# Mutating a nanobody against a DUF3006 protein

Target, a DUF3006 domain-containing protein from Tissierellia (possibly one domain of it): MRGIIDRFEGNKVLLEVGKEGILIFDKELFPKNVKEGDVVEYIDGSFVVDEKETKERNQYINNLFKSLIDKEK

Starting nanobody: QVQLVESGGGLVQPGGSLRLSCAASGFTSGIYVMGWFRQDPGKEREFVAALESVRDKTAYADSVKGRFTISRDNAKNTLYLQMNNPKPEDTAVYYCARYDVYSSGGTYTATDYWGQGTQVTVSS

The two are predicted to dock like this:
Amino acid sequence: MRGIIDRFEGNKVLLEVGKEGILIFDKELFPKNVKEGDVVEYIDGSFVVDEKETKERNQYINNLFKSLIDKEK
Amino acid sequence: QVQLVESGGGLVQPGGSLRLSCAASGFTSGIYVMGWFRQDPGKEREFVAALESVRDKTAYADSVKGRFTISRDNAKNTLYLQMNNPKPEDTAVYYCARYDVYSSGGTYTATDYWGQGTQVTVSS
């Protein structure tokens, strides 16, 4: 299972998983340094950050913003 | 059934203020880019402002920077555009747009959704 951290609420992590929407997990299942927008994968009983996929997602979002600005013409 | 519904448009005097709302319903994703665009009759649609849901990163067209503020209320699934110190050139139909971002086959894509628009008229 792979997802994107949407936000934190107390000791819970709200994780977007594909088209299933937001799923909620205990923060204890995640590395302590996780942040919003990190791509994580469930491996061997806990979540780990996929640093490569996190970078690719962030680049895509940045490029999407640039494309919206360019469409103002 | 996804839907975007704009409201809050109308007549405003220069130097006044107006807040546009965009109510989103039926969306299951929390990972999106939403924004406001505007269009004069007979012209191309123009970017106004955008907001990325996860990091709250925002962007503004130069023409509105410092005067308009994009924001959201997650509990209400609503995007806002606060229009301060509007000018006659801000007169347009304002459209709300949402871009849901997905990974498909190792590639990121986006699906865009649009509202029907709300008229803003800035009088002299």

The site had two parts. The nanobody's CDR2, CDR3 and framework lay against a helical stretch of the target, where Tyr60, Ile61, Leu64, Phe65 and Leu68 offered a largely hydrophobic surface. CDR1 met target strands bearing Ile4 and the acidic Asp6 and Glu16.

Every structure and binding outcome here came from computation rather than experiment. Residues are numbered sequentially along each chain, not by an antibody scheme, and belong to the binder unless marked as the target's. Each round was compared with the parent sequence, the best design up to that point.

## Round 1: Ser103→Tyr

Ser103, in CDR3, only grazed target Glu53. Predicted binding was preserved under Ser103→Tyr, and the parent sequence stayed. The ring merely brushed target Arg2, Gly18 and Glu53, apparently finding no firm seat in this background.

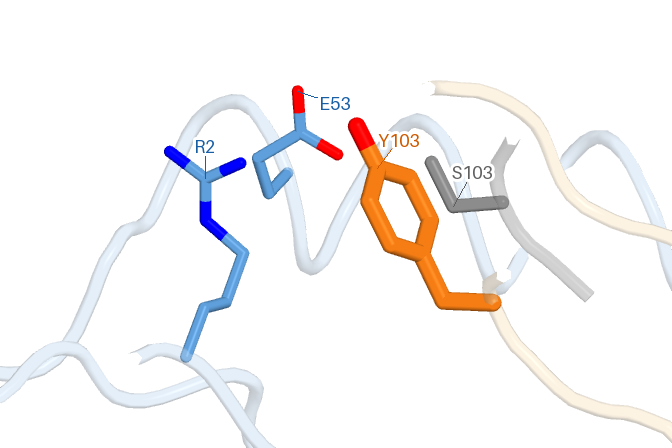
Ser103→Tyr near target Arg2 and Glu53, with the old side chain gray, the new one orange and target residues blue. These views use one predicted model apiece and draw its polar contacts as dashes; a bond that most other predictions lack is treated as absent in the text.

## Round 2: Gly30→Asn + Tyr108→His + Thr109→Gly

The backbone of Gly30, in CDR1, hydrogen-bonded to target Glu16. In CDR3, Tyr108 hydrogen-bonded to target Glu53 and lay against target Glu56, Arg57 and Tyr60, while Thr109 skimmed that same tyrosine.

Together, the mutations made the modelled binder stickier, and this design became the parent sequence. Asn30 formed a backbone hydrogen bond to target Asp6 and rested on target Arg7. His108 and Gly109 kept their predecessors' contacts, while Val33 lost target Ile61. The new CDR1 arrangement may have helped, but no single mutation could be credited.

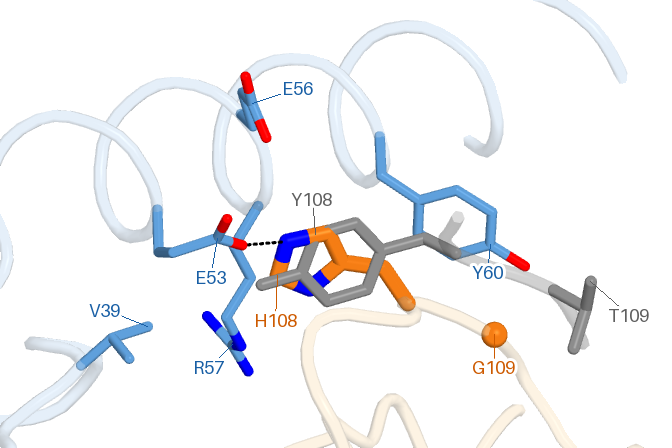
Tyr108→His + Thr109→Gly with target Val39, Glu53, Glu56, Arg57 and Tyr60.

## Round 3: Glu52→Leu

Glu52, in CDR2, lay against target Ile61 and Phe65. Glu52→Leu gave a binder predicted to be neither tighter nor looser, and was not kept. Leucine held both contacts, so the charge seemed dispensable. Any hydrophobic gain may have been offset by losses elsewhere, including the hydrogen bond from Arg55 to target Asn62.

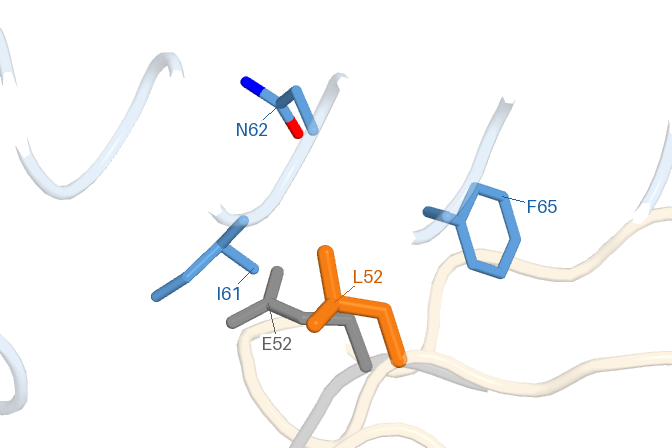
Glu52→Leu with target Ile61, Asn62 and Phe65.

## Round 4: Arg55→Tyr + Ser103→Thr + Ser104→Thr

Arg55, in CDR2, hydrogen-bonded to target Asn62. In CDR3, Ser103 now rested on target Ile4, and Ser104 had no stable partner. Predicted binding was impaired, and the combination was dropped.

Tyr55 only brushed target Lys35, Thr103 traded target Ile4 for glancing contacts, and Thr104 remained unengaged. Losing either the hydrogen bond or the packing could have contributed.

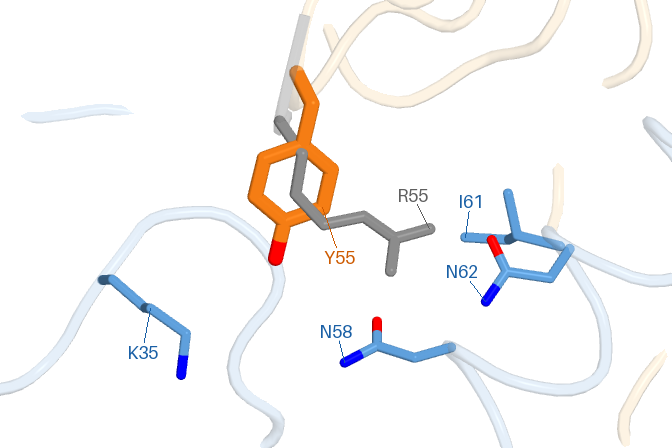
Arg55→Tyr with target Lys35, Asn58, Ile61 and Asn62.

## Round 5: Glu52→Pro

The parent's Glu52 still covered target Ile61 and Phe65. Glu52→Pro rendered the binder far less sticky in the prediction and was discarded. No reliable bound structure emerged, so contacts could not explain the result. Since leucine was tolerated, proline's constrained backbone and missing amide hydrogen may have distorted CDR2.

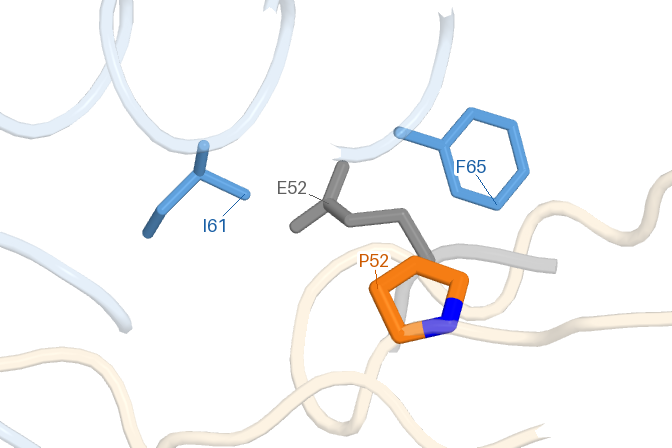
Glu52→Pro with target Ile61 and Phe65.

## Round 6: Ala50→Phe

Ala50, in CDR2, touched target Phe65. Ala50→Phe left the expected affinity about the same, and alanine was retained. The new ring reached both Phe65 and Leu68 of the target, but framework Phe37 lost its hold on that leucine. One hydrophobic contact seemed simply to replace another.

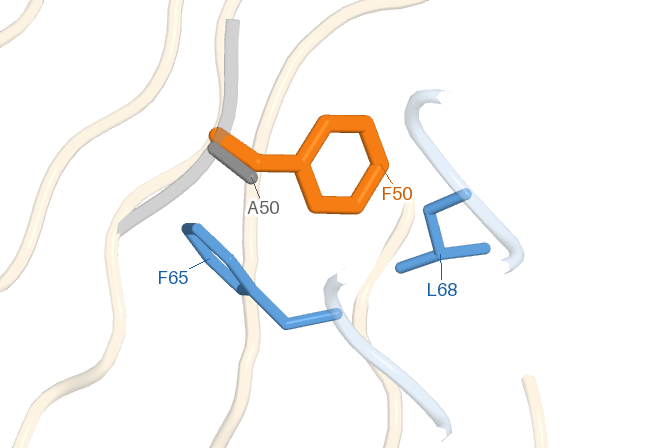
Ala50→Phe with target Phe65 and Leu68.

## Round 7: Val101→Pro

Val101, in CDR3, nestled against target Arg57, Tyr60 and Ile61. Computed binding was impaired under Val101→Pro, so valine stayed. Proline retained only target Ile61. Although Tyr102 gained target Ile4, His108 lost its packing on target Glu56 and Arg57, and Ala110 on target Tyr60. Proline had probably reshaped the loop along the helix.

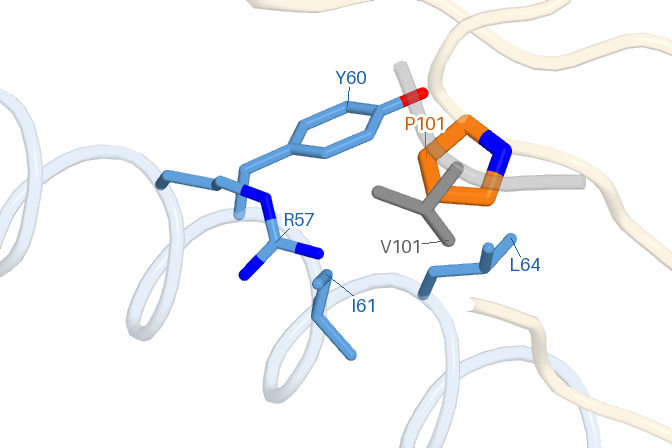
Val101→Pro with target Arg57, Tyr60, Ile61 and Leu64.

## Round 8: Tyr99→Met

Tyr99, in CDR3, spanned target Leu64 and Leu68. Tyr99→Met made the modelled binder much less sticky and was rejected. Methionine reached only target Leu68, and Ala110 no longer packed against target Tyr60. A flexible hydrophobic chain apparently could not replace a broad ring that covered both leucines.

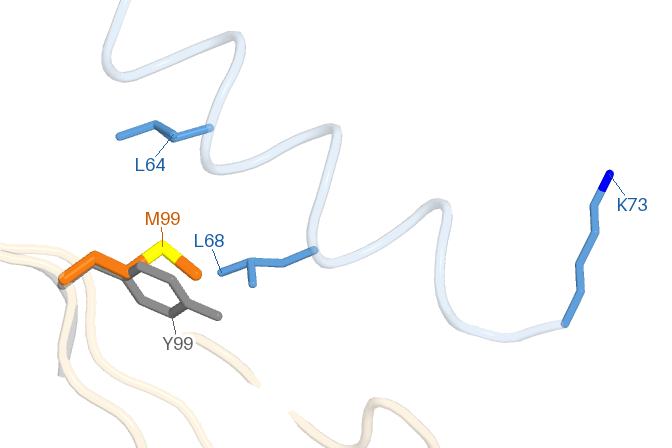
Tyr99→Met with target Leu64, Leu68 and Lys73.

## Round 9: Asn30→Lys + Ser104→Thr + His108→Glu

Asn30 engaged target Asp6 and Arg7, and Ser104 had no lasting contact. His108 hydrogen-bonded to target Glu53 and lay along target Glu56, Arg57 and Tyr60. The combination was predicted to give a looser binder and was not carried forward.

Lys30 shifted to target Glu16 and Ile22, while Thr28 and Ser29 lost hydrogen bonds to target Arg7 and Asp6, respectively. Thr104 stayed free. Glu108 lost all steady contact, plausibly repelled by the target's two glutamates. With both loops disturbed, the cause could not be isolated.

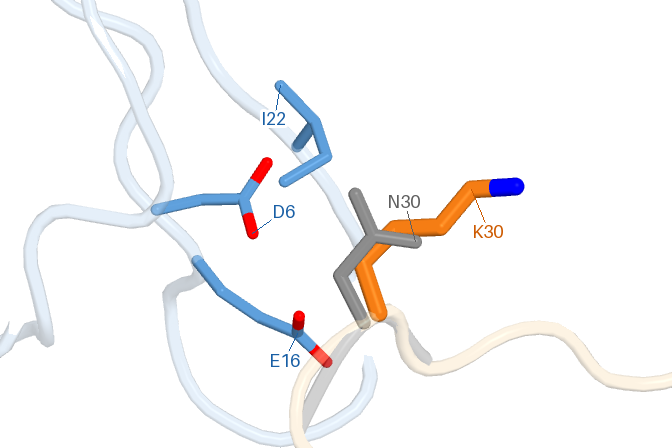
Asn30→Lys with target Asp6, Glu16 and Ile22, the old binder laid onto the new pose.

## Round 10: Thr28→Ile

Thr28, in CDR1, made a backbone hydrogen bond to target Arg7. Predicted binding was preserved under Thr28→Ile, leaving the parent sequence unchanged. Isoleucine lay against target Gly21 instead, and this packing may have roughly repaid the lost bond.

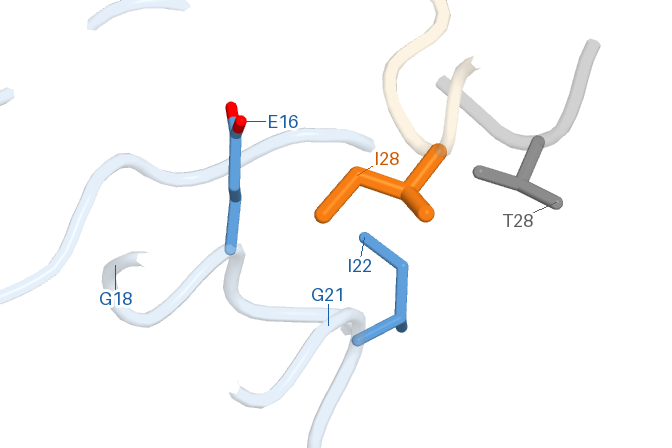
Thr28→Ile with target Glu16, Gly18, Gly21 and Ile22.

## Round 11: Ser104→Gln

Ser104 had no consistent partner on the target. With Ser104→Gln, the modelled binder was no more or less sticky, and serine stayed. The longer side chain just grazed target Lys19, suggesting that this position lay at the margin of the interface.

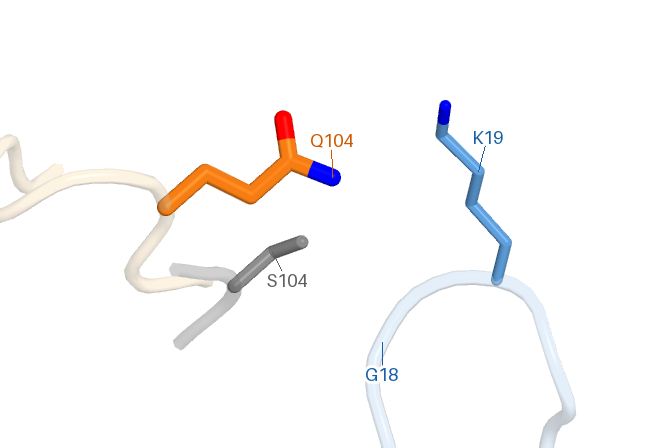
Ser104→Gln with target Gly18 and Lys19.

## Round 12: Ser29→Gly + Ile31→Val + Ser104→Asp

In CDR1, Ser29 hydrogen-bonded to target Asp6 and Ile31 leaned on it, while Ser104 in CDR3 was free. The three mutations were predicted to loosen binding and were set aside.

Gly29 kept only a faint contact with target Asp6, whereas Val31 held its packing and added a backbone hydrogen bond there. Asp104 found no partner, and Ala110 lost its packing on target Tyr60. Removing the Ser29 hydroxyl was one plausible cost, though it was not tested alone.

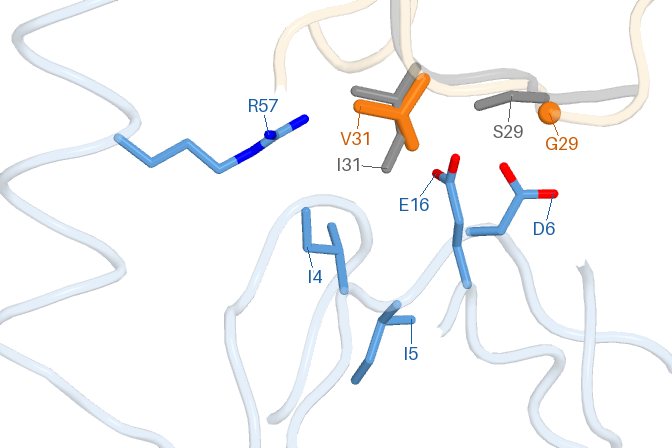
Ser29→Gly + Ile31→Val with target Ile4, Ile5, Asp6, Glu16 and Arg57.

## Round 13: Ser103→Arg

Ser103 rested on target Ile4. Computed binding was preserved under Ser103→Arg, which was not adopted. Arginine packed against target Arg2, Ile4 and Glu53 and formed a salt bridge with the glutamate. It also brought positive charge close to target Arg2, which may have cancelled the benefit.

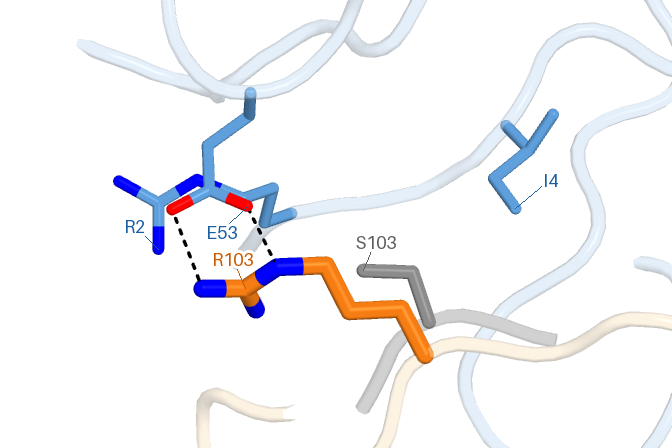
Ser103→Arg with target Arg2, Ile4 and Glu53.

## Round 14: Ser103→Tyr

The mutation from round 1 was now made in a parent whose Ser103 touched target Ile4. Here Ser103→Tyr rendered the binder stickier in the prediction, and it entered the parent sequence.

Tyr103 settled against target Arg2, Ile4 and Glu53, and its backbone hydrogen-bonded to that of target Gly18. Ser29 also gained a hydrogen bond to target Glu16. The ring probably supplied arginine's reach without its repulsion. The mutations from round 2 may have positioned the loop to seat it.

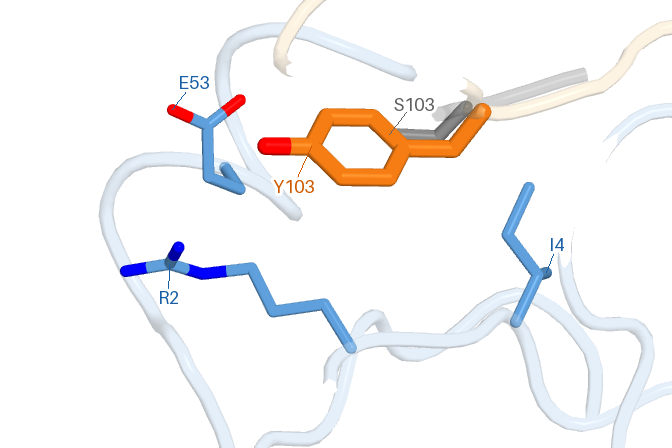
Ser103→Tyr with target Arg2, Ile4 and Glu53.

## Round 15: Ser29→Arg

Ser29 now hydrogen-bonded to target Asp6 and Glu16. Ser29→Arg was predicted to make a far tighter binder and was carried forward.

Arg29 lay along target Glu16, formed a salt bridge with it and hydrogen-bonded to the backbone of target Gly18 and Lys19. Ile31 lost target Ile4 but gained a backbone hydrogen bond to target Asp6 and packing on target Glu16. The long, cationic side chain likely suited this spot because it could satisfy a carboxylate and the adjoining loop at once.

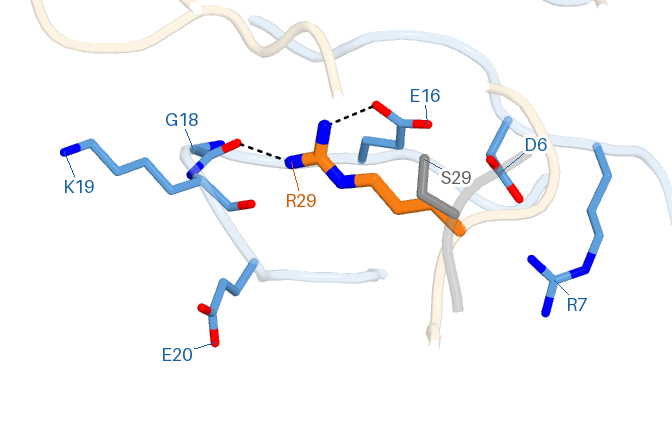
Ser29→Arg with target Asp6, Arg7, Glu16, Gly18, Lys19 and Glu20.

## Round 16: Lys57→Arg

Lys57, in CDR2, lay against target Phe65. Predicted binding was severely impaired under Lys57→Arg, so lysine stayed. Arginine kept that contact and added a hydrogen bond to target Asn62, but Arg55 lost target Asn58 and Ile31 lost target Glu16. The bulkier group may have shifted the binder, although these changes hardly explained so large a drop.

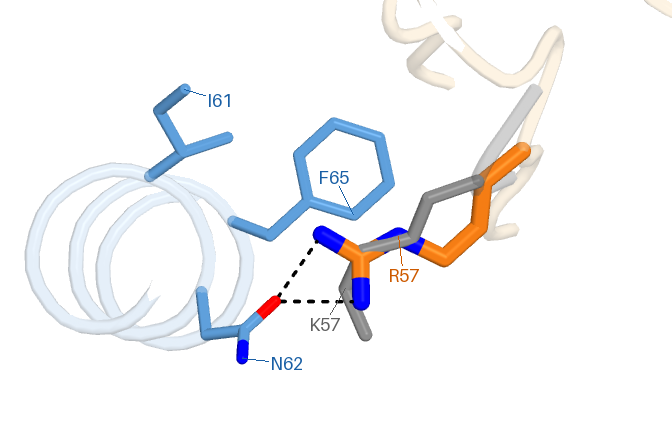
Lys57→Arg with target Ile61, Asn62 and Phe65.

## Round 17: Ala110→Lys

Ala110, in CDR3, fitted against target Tyr60 and hydrogen-bonded to it through the backbone. Ala110→Lys left the modelled binder far less sticky and was discarded. The bond survived, but the side chain packed against target Leu64 instead, and Ile31 lost target Glu16. A long, charged residue probably fitted poorly on this hydrophobic surface.

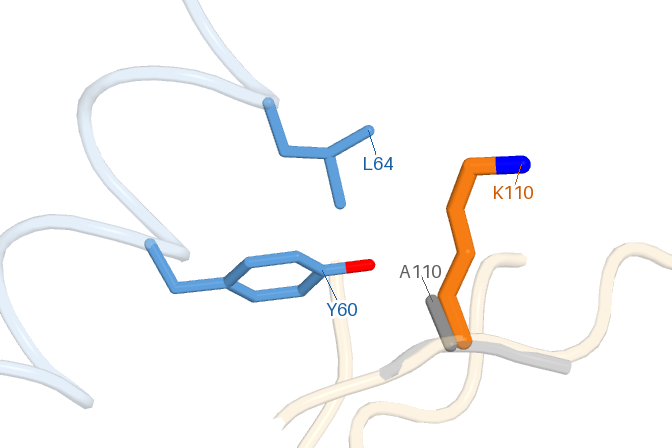
Ala110→Lys with target Tyr60 and Leu64.

## Round 18: Tyr103→Ser

Tyr103 covered target Arg2, Ile4 and Glu53. Reverting it to serine gave a binder expected to be much looser, and tyrosine was retained. Serine made only glancing contacts, Arg29 lost its hydrogen bond to target Gly18, and Ile31 lost target Glu16. The ring therefore appeared to support CDR1 as well as making contacts of its own.

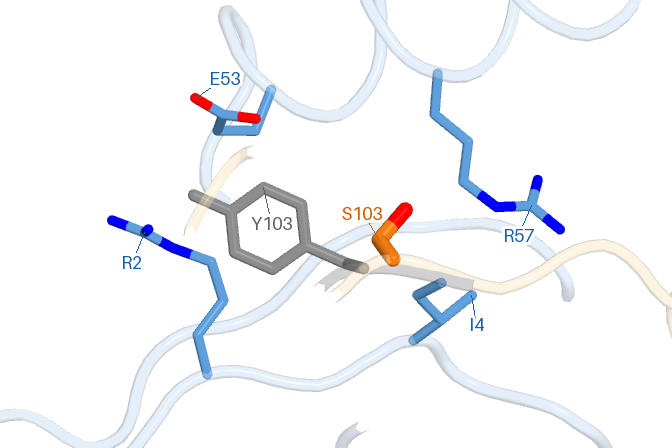
Tyr103→Ser with target Arg2, Ile4, Glu53 and Arg57.

## Round 19: Asp112→Ser

Asp112, in CDR3, had no stable contact with the target. Predicted binding was preserved under Asp112→Ser, and the parent sequence stood. Serine was equally unengaged, so the charge here seemed to matter little.

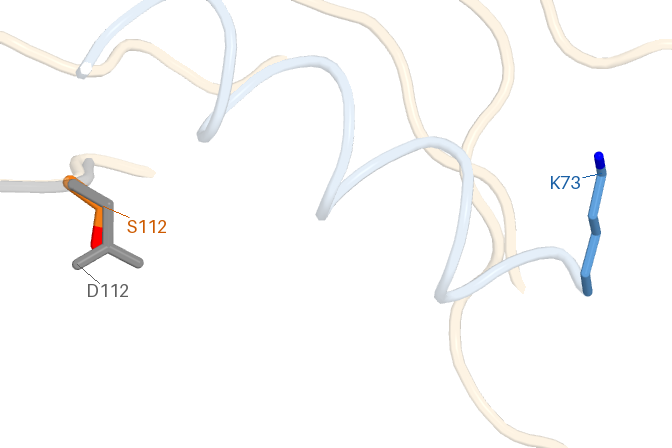
Asp112→Ser with target Lys73.

## The final design

The best design came from round 15 and carried Ser29→Arg + Gly30→Asn + Ser103→Tyr + Tyr108→His + Thr109→Gly. It was predicted to bind far better than the starting nanobody, with a confidently modelled interface.

Final nanobody: QVQLVESGGGLVQPGGSLRLSCAASGFTRNIYVMGWFRQDPGKEREFVAALESVRDKTAYADSVKGRFTISRDNAKNTLYLQMNNPKPEDTAVYYCARYDVYYSGGTHGATDYWGQGTQVTVSS

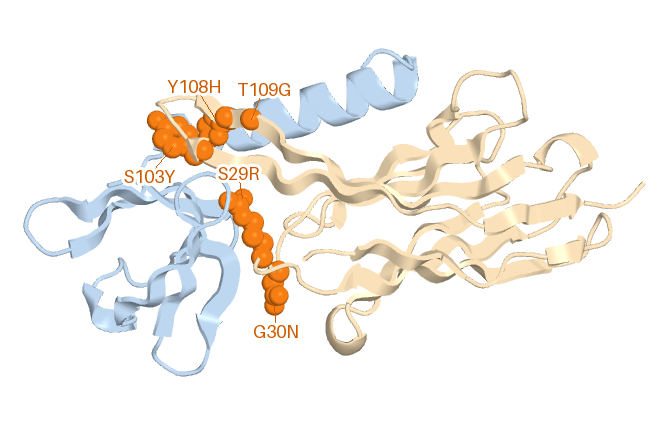
The final complex, with the target pale blue, the binder pale orange and side chains that differ from the start as orange spheres.

## What the target wants from a binder

At the target's strands, the predictions favored Arg29, pairing with target Glu16 and the neighboring loop backbone, while the backbones of Asn30 and Ile31 bonded to target Asp6. They also favored a large, uncharged ring at position 103 over target Arg2, Ile4 and Glu53, though its benefit depended on the surrounding sequence.

Along the helix, they favored keeping the close hydrophobic fit: aromatic Tyr99 across target Leu64 and Leu68, compact Val101 against target Tyr60 and Ile61, and small Ala110 against target Tyr60. Framework Phe37 and Phe47 also covered target Leu68, and Lys57 rested on target Phe65. Arg55 and His108 supplied hydrogen bonds to target Asn62 and Glu53, although neither was tested alone.

The predictions disfavored proline at 52 or 101, methionine at 99, arginine at 57, lysine at 110 and a return to serine at 103. An acid at 108 was suspect, but only on the evidence of a combination. The single substitutions tried at 28, 50, 104 and 112, and leucine at 52, made little predicted difference. Added contacts tended to help only when the existing ones were largely kept or replaced by better-matched ones.